# Shaping a nanobody against a Streptomyces zinc-finger protein

The target, a zinc-finger domain-containing protein from Streptomyces (possibly just one domain): MPCTRYRTAITAHIEGDPLPQGVTEEELVTHLTACPDCTRWSKRLRALREATDDLLRRRRSGAPAKPV

The starting binder, a 114-residue nanobody: QVQLVESGGGLVQAEGSLRLSCLVSGDIFFLFSYGWYRQAPGKQREFVARISDRGTTEYADSVRGRFTISKDNSKKTLYLQMGSLQPEDTAVYYCRLEQSSKYWGQGTQVTVSS

Modelled complex:
């Protein structure tokens, strides 16, 4: 299965979204144990998401709450 | 390949404490959820605690308030701090990668004497 499909699944997993059709959690784990490129890509994506989340938290805590 | 290795089990008196460790090989530790399970003789394996990839924790009712699950991504290690131990906590404790049915540790024996 090509890495492109697994990278979509990794993105979904990191976001807490359902995996794409045809990719199981077991298959995702198996691919990551066998593919250094996808593992490295996953580390970079997680780091980016965490940095983005932290930036958004700092902006929200430093600004007045906006009513809905 | 992923391998999980438990350590830190042993014999302890009631009301005592132990800390279990689970070392996970490979570079995927940070991405997945990990759990502790236990099996007493003649019983089915039961859930104890779980920690998500983002650090959210969940506990079985029987251990809530006495056990704490944690992890250290840099050391690729899952921990279970067990306090206020009782004889009913006696079991083999296993760690697990939650997204797979295949990746379990071999287990570490915890024995709590009265």
């Amino acid at each position: 299965m090509p890495c492109t499909r697994y990278r979509t699944a990794i993105t979904a997993h990191i976001e807490g979204d359902p995996l794409p059709q045809g990719v199981t959690e077991e298959e995702l784990v198996t691919h990551l144990t066998a593919c250094p490129d996808c593992t490295r890509w996953s580390k970079r994506l997680r780091a980016l998401r965490e940095a983005t989340d932290d930036l958004l938290r700092r902006r929200r805590s430093g600004a007045p709450a906006k009513p809905v | 390949q992923v391998q999980l290795v438990e350590s830190g089990g042993g014999l302890v008196q009631a009301e005592g404490s132990l800390r279990l460790s689970c070392l996970v090989s490979g570079d995927i530790f940070f991405l997945f959820s990990y759990g502790w399970y236990r099996q007493a003789p003649g019983k089915q394996r039961e859930f104890v605690a779980r920690i998500s990839d983002r650090g959210t924790t969940e506990y079985a009712d029987s251990v809530r308030g006495r056990f704490t699950i944690s992890k250290d991504n840099s050391k690729k290690t899952l921990y279970l701090q067990m306090g206020s131990l009782q004889p009913e906590d006696t079991a083999v404790y296993y760690c697990r990668l939650e997204q797979s049915s295949k990746y379990w540790g071999q287990g570490t024996q915890v024995t709590v004497s009265s």

The site is helical. A hydrophobic patch around the target's I14, V29 and L32 adjoins H13, with acidic E25 and E26 on one side and basic K43, R46 and R49 on the other. The nanobody's CDR1 spans the patch and reaches K43 and R46, CDR2 meets R46 and I14, and CDR3 covers E25, E26 and V29.

Every structure and binding effect here is computed, not measured. Numbering runs sequentially along each chain rather than following an antibody scheme. Swaps are always in the binder, and each mutant is built from and compared with the best design so far, the template.

## I28M, D53Y and S100R

The binder bearing I28M, D53Y and S100R is predicted to stick far worse than the starting template. In that design, I28 rests on the target's L32, D53 forms a salt bridge with its R46, and S100 hydrogen-bonds to its E26. The mutant has no reliable pose. Arginine might seem a natural partner for glutamate, but its bulk may not fit here, and any of the three swaps could be responsible.

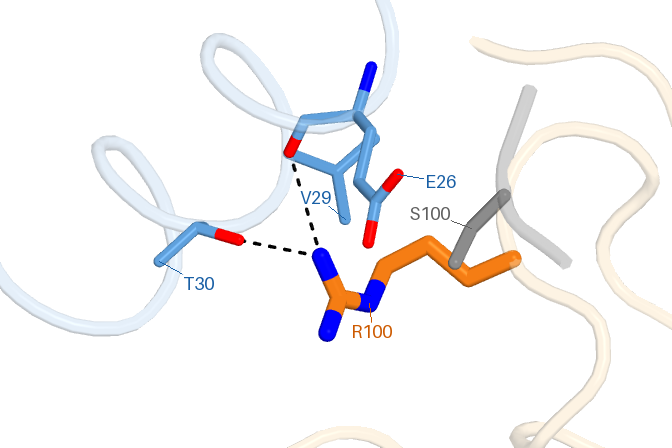
S100R beside the target's E26, V29 and T30, with the old side chain gray, the new one orange and target residues blue. Dashes in these pictures mark polar contacts in a single prediction; a bond that most other predictions lack is treated as absent in the text.

## L31F

For the L31F variant, predicted binding strength shrinks sharply. Leucine in this CDR1 position touches the target's H13 and I14, with a backbone hydrogen bond to H13. Phenylalanine keeps all that and also reaches the target's I10, L32 and S42, but the binder's neighboring F32 loses H13. The ring may crowd the loop despite touching more of the target.

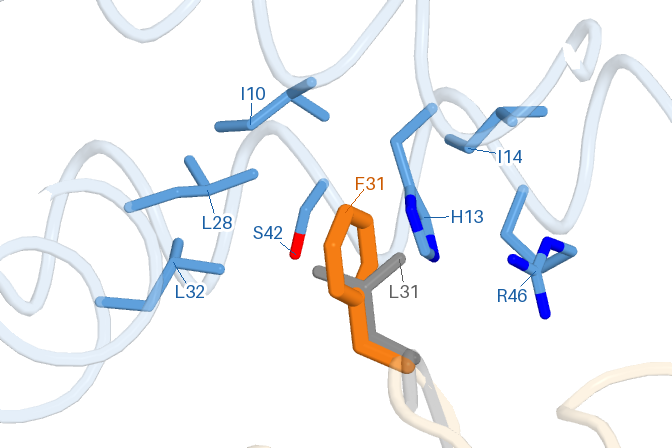
L31F among the target's I10, H13, I14, L32, S42 and R46.

## L97V

As a result of L97V, much of the predicted affinity is lost. The CDR3 leucine lies against the target's V29, whereas valine makes no consistent contact. Both are hydrophobic, so the likely problem is reach: valine is one carbon shorter.

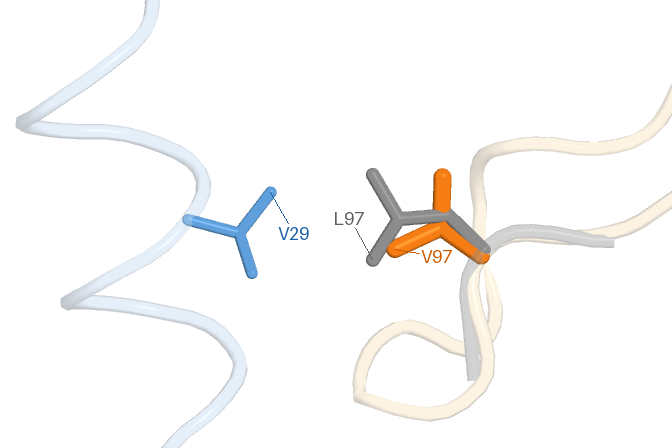
L97V next to the target's V29.

## F30L, F32L and S101G

The binder bearing F30L, F32L and S101G is expected to hold on far more weakly, and no convincing pose emerges. In the template, F30 lies across the target's S42, K43 and R46, while F32 covers its H13, V29 and L32. S101 grips the target's E26 through both backbone and side chain. Two rings and a hydroxyl disappear together, so their separate costs are unknown.

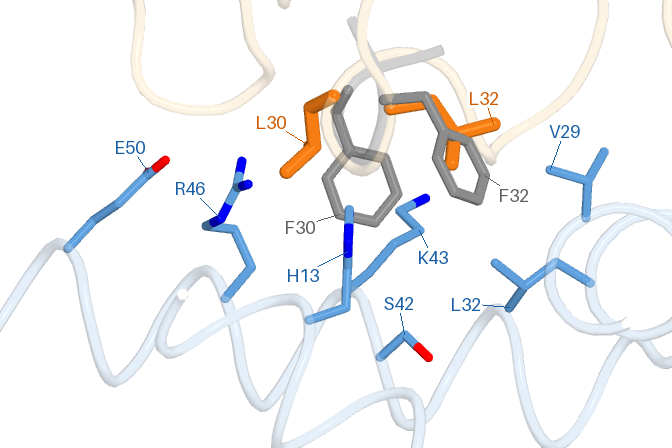
F32L and F30L with the target's H13, V29, L32, S42, K43 and R46.

## I28L, F30L and L31I

For the variant with I28L, F30L and L31I, modelled binding grows stronger. The binder's L28 keeps the contact with the target's L32 and adds T33. I31 preserves the backbone bond to the target's H13 but now leans on S42 and R46, which the old F30 covered. The new L30 only grazes R46.

CDR1 seems to have settled into a better fit, though no one swap can take the credit. All three carry forward into the new template.

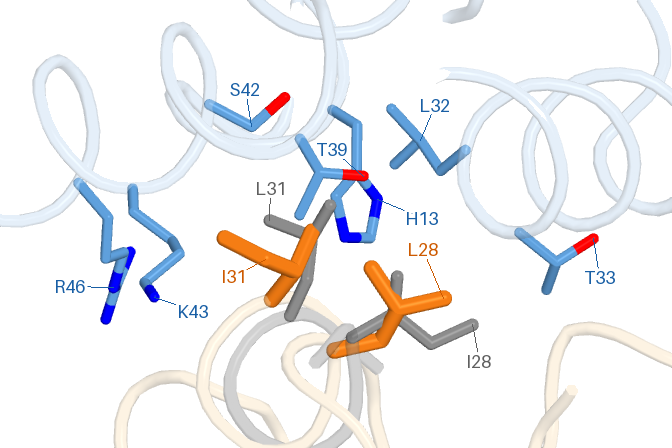
L31I and I28L against the target's H13, L32, T33, T39, S42, K43 and R46.

## L28Q

With L28Q, predicted affinity falls. Glutamine trades leucine's packing on the target's L32 and T33 for contact with T39 and hydrogen bonds to T39 and the L32 backbone. Nearby, the binder's D27 loses its salt bridge to the target's K43, and both I31 and F32 lose some packing. The new polar bonds apparently do not repay the lost hydrophobic fit.

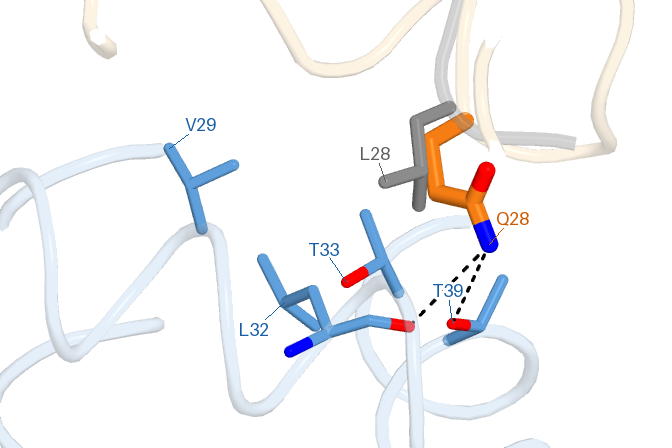
L28Q near the target's V29, L32, T33 and T39.

## F32D, S101L and Y103D

The binder bearing F32D, S101L and Y103D is predicted to stick much less well, with no dependable pose. The template's F32 sits on the target's H13, L28, V29 and L32, and its Y103 on the target's V29 and T33. Aspartates would bring charge to this largely hydrophobic surface, while leucine at 101 removes the hydroxyl that bonds to the target's E26. Each is a plausible liability.

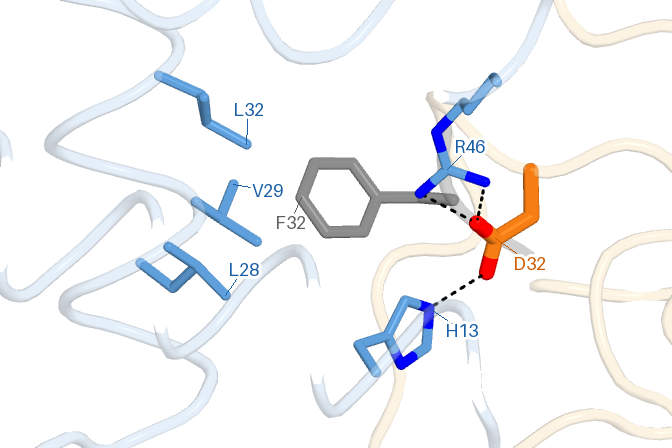
F32D facing the target's H13, L28, V29, L32 and R46.

## L97F, S101K and Y103R

For the variant with L97F, S101K and Y103R, computed binding strength drops steeply, and its placement is uncertain. The swaps replace two residues resting on the target's V29 and a serine bonded to its E26. Extra positive charge might complement that glutamate, but these large side chains may disrupt the close CDR3 fit.

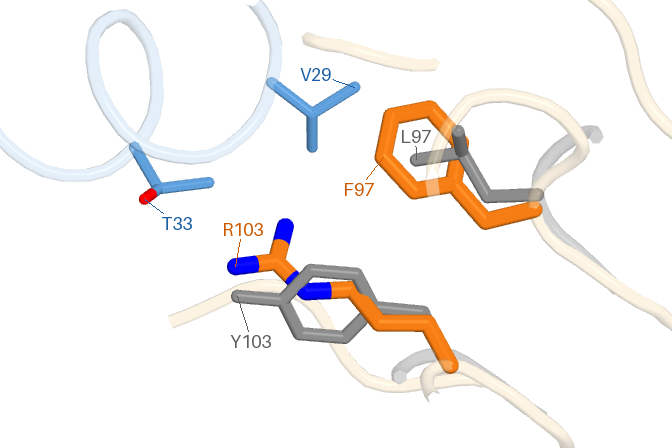
Y103R and L97F by the target's V29 and T33, with the variant laid onto the template's pose.

## I31L, Q99S and S101D

As a result of I31L, Q99S and S101D, predicted affinity suffers a large loss. Leucine at 31 keeps isoleucine's contacts, and serine at 99 still touches the target's E25. Aspartate at 101, however, gives up both hydrogen bonds to the target's E26 and scarcely meets it. The binder's S100 also loses the target's V29, and its D53 loses the salt bridge to R46. Repulsion between D101 and E26 is a reasonable suspect, though it is not tested alone.

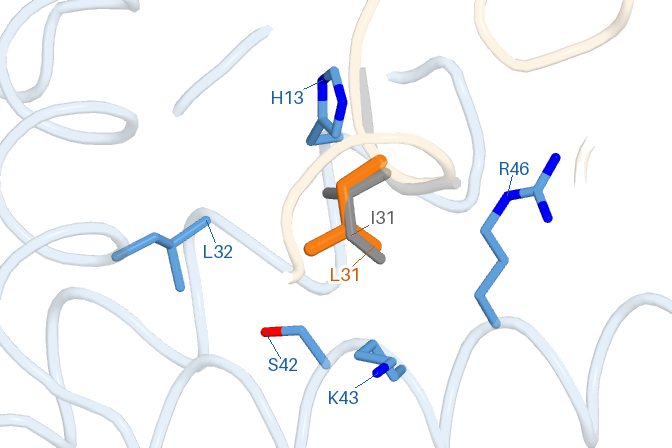
I31L with the target's H13, L32, S42, K43 and R46.

## D53E

The binder bearing D53E is expected to stick about as well as the template. This CDR2 position keeps its backbone hydrogen bond to the target's R46, while the longer side chain exchanges the R46 salt bridge for a hydrogen bond to the target's H13. The trade looks even, and the template keeps D53.

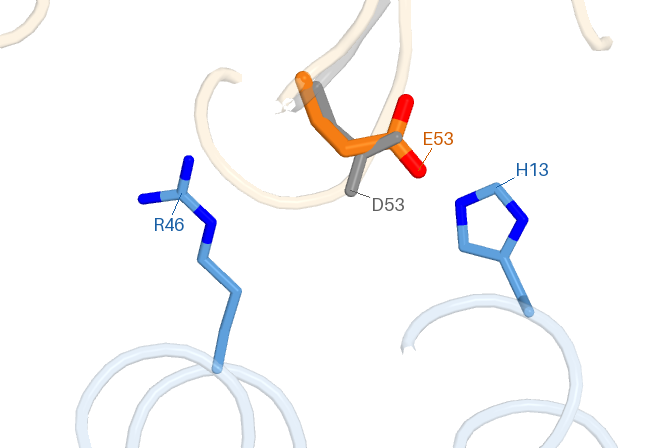
D53E with the target's H13 and R46.

## L30F, I31S and R54K

For the variant with L30F, I31S and R54K, predicted binding weakens greatly, leaving no trustworthy pose. The template's L30 hardly touches the target, but its I31 packs against S42 and R46. Its R54 bonds to the target's I14 backbone and pairs with the target's D53. Serine offers little packing surface, and lysine lacks arginine's spread of hydrogen-bond donors, so either could contribute.

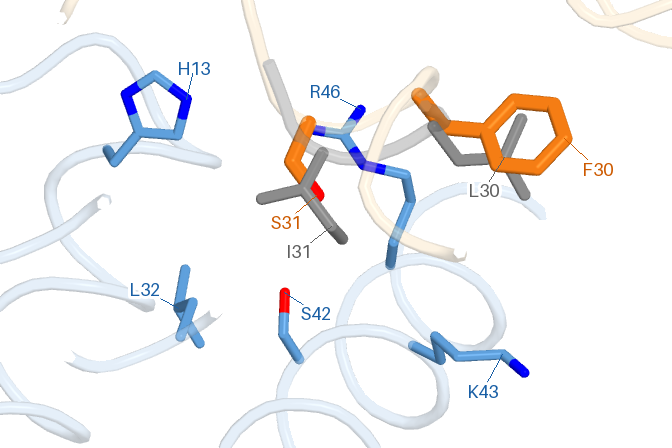
I31S and L30F near the target's H13, L32, S42, K43 and R46.

## L30Y

With L30Y, predicted affinity is neither gained nor lost to any clear degree. Where leucine only brushes the target's R46, tyrosine lies against K43. The binder's I31 meanwhile gives up R46 and picks up the target's L32. The ring seems to rearrange the packing without improving it, and is not kept.

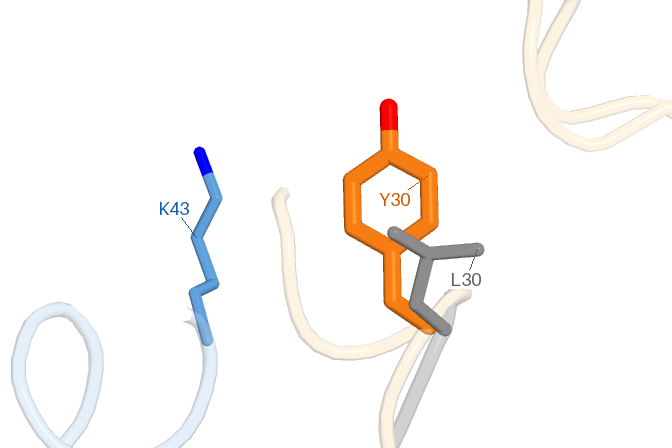
L30Y beside the target's K43.

## D53S

The binder bearing D53S is modelled to stick about as well as the template. Serine loses the salt bridge to the target's R46 but retains the backbone hydrogen bond, just as glutamate does. Together, these mutants suggest that this salt bridge adds little. The template is unchanged.

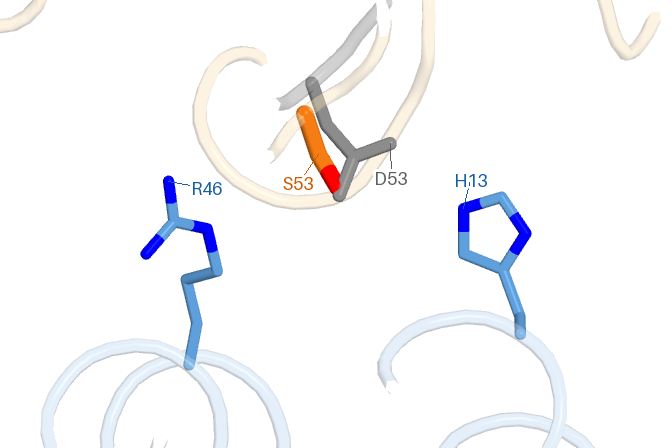
D53S with the target's H13 and R46.

## K102R

For the K102R variant, predicted binding strength persists at about the same level. The CDR3 lysine only skims the target's E26 and T30, whereas arginine forms a salt bridge with the first and a hydrogen bond with the second. These contacts do not explain the flat result, and K102 stays.

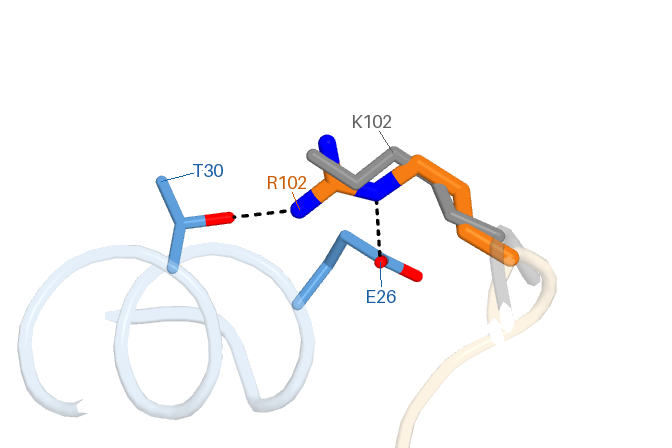
K102R near the target's E26 and T30.

## S100K

As a result of S100K, expected affinity drops heavily, and the binder has no well-defined pose. Serine here hydrogen-bonds to the target's E26 and nestles against V29. Lysine's charge ought to suit the neighborhood, so its length is the likelier problem. That would also fit the earlier mutant containing S100R.

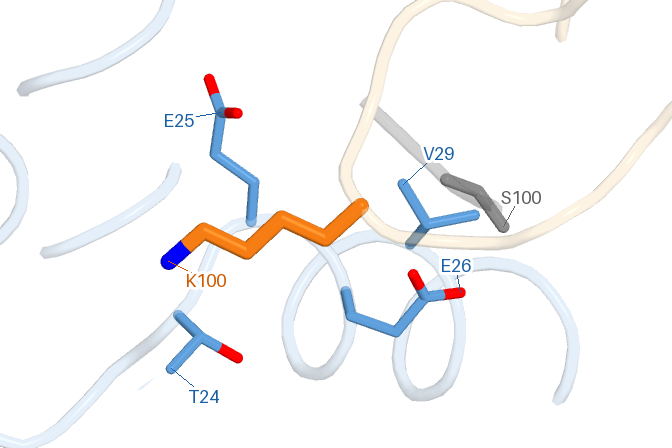
S100K by the target's T24, E25, E26 and V29, with the variant laid onto the template's pose.

## L30D

The binder bearing L30D is predicted to stick better than the template. In place of leucine's glancing contact, aspartate forms a salt bridge with the target's K43, packs against R46 and bonds to it through the backbone.

The binder's other residues adjust. D27 trades its K43 salt bridge for a backbone hydrogen bond, I31 gains the target's I14, and D53 moves its salt bridge from R46 to R49. A short acid plausibly suits this basic surface better than neutral leucine or tyrosine. D30 joins the template.

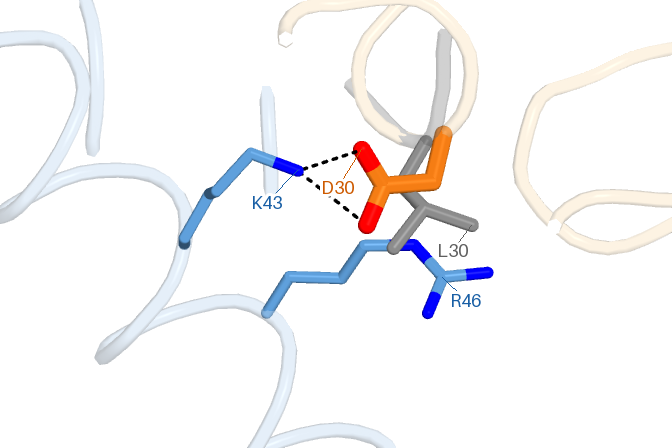
L30D with the target's K43 and R46.

## L28I, D30F and S101G

For the variant with L28I, D30F and S101G, computed binding strength shrinks markedly. Isoleucine at 28 retains the target's L32 but loses T33 and T39. Phenylalanine at 30 covers the target's S42, K43 and R46 without aspartate's salt bridge, and the binder's I31 loses K43 and R46. Glycine at 101 keeps only the backbone bond to the target's E26. The decline could come from CDR1, CDR3 or both.

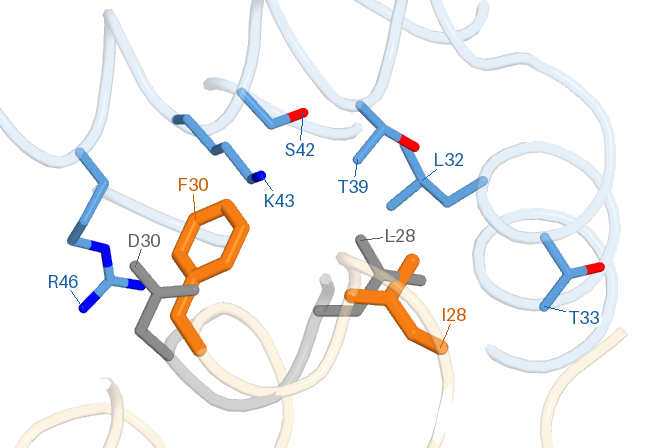
D30F and L28I against the target's L32, T33, T39, S42, K43 and R46.

## The final design

The best design overall carries I28L, F30D and L31I, all in CDR1. It has a confidently modelled interface and is predicted to bind better than the start.

Its sequence: QVQLVESGGGLVQAEGSLRLSCLVSGDLFDIFSYGWYRQAPGKQREFVARISDRGTTEYADSVRGRFTISKDNSKKTLYLQMGSLQPEDTAVYYCRLEQSSKYWGQGTQVTVSS

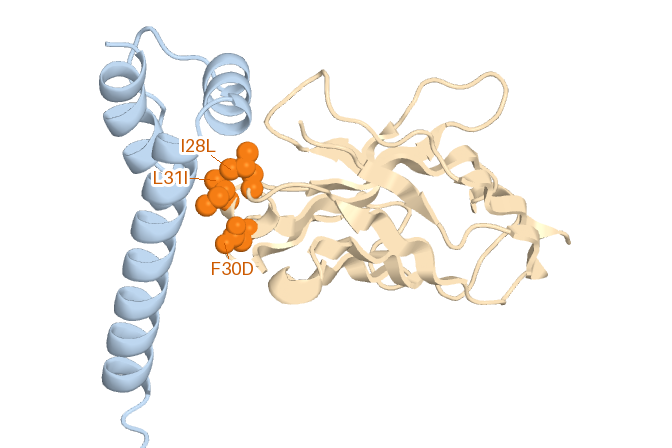
The whole final complex, with the target pale blue, the binder pale orange and the side chains that differ from the start as orange spheres.

## What this target wants

The predictions favor well-fitted hydrophobic side chains over the central patch. The binder's L28 covers the target's L32, T33 and T39, its I31 lies between I14 and the basic helix, and its L97 reaches V29. Glutamine at 28, phenylalanine at 31 and valine at 97 each lower predicted affinity. The binder's F32 and Y103 also look worth keeping, although they are only changed alongside other residues.

Facing the target's K43 and R46, the predictions favor aspartate at binder position 30. Position 53 is more forgiving, accepting aspartate, glutamate or serine while its backbone bonds to R46.

Facing the target's E26, they favor small hydroxyl-bearing residues: the binder's S100 and S101. The evidence is firmer at 100, since every swap at 101 comes with others. Above all, the predictions argue against adding a long basic side chain at 100 just because the target nearby is acidic, and against trading a snug fit for extra contacts.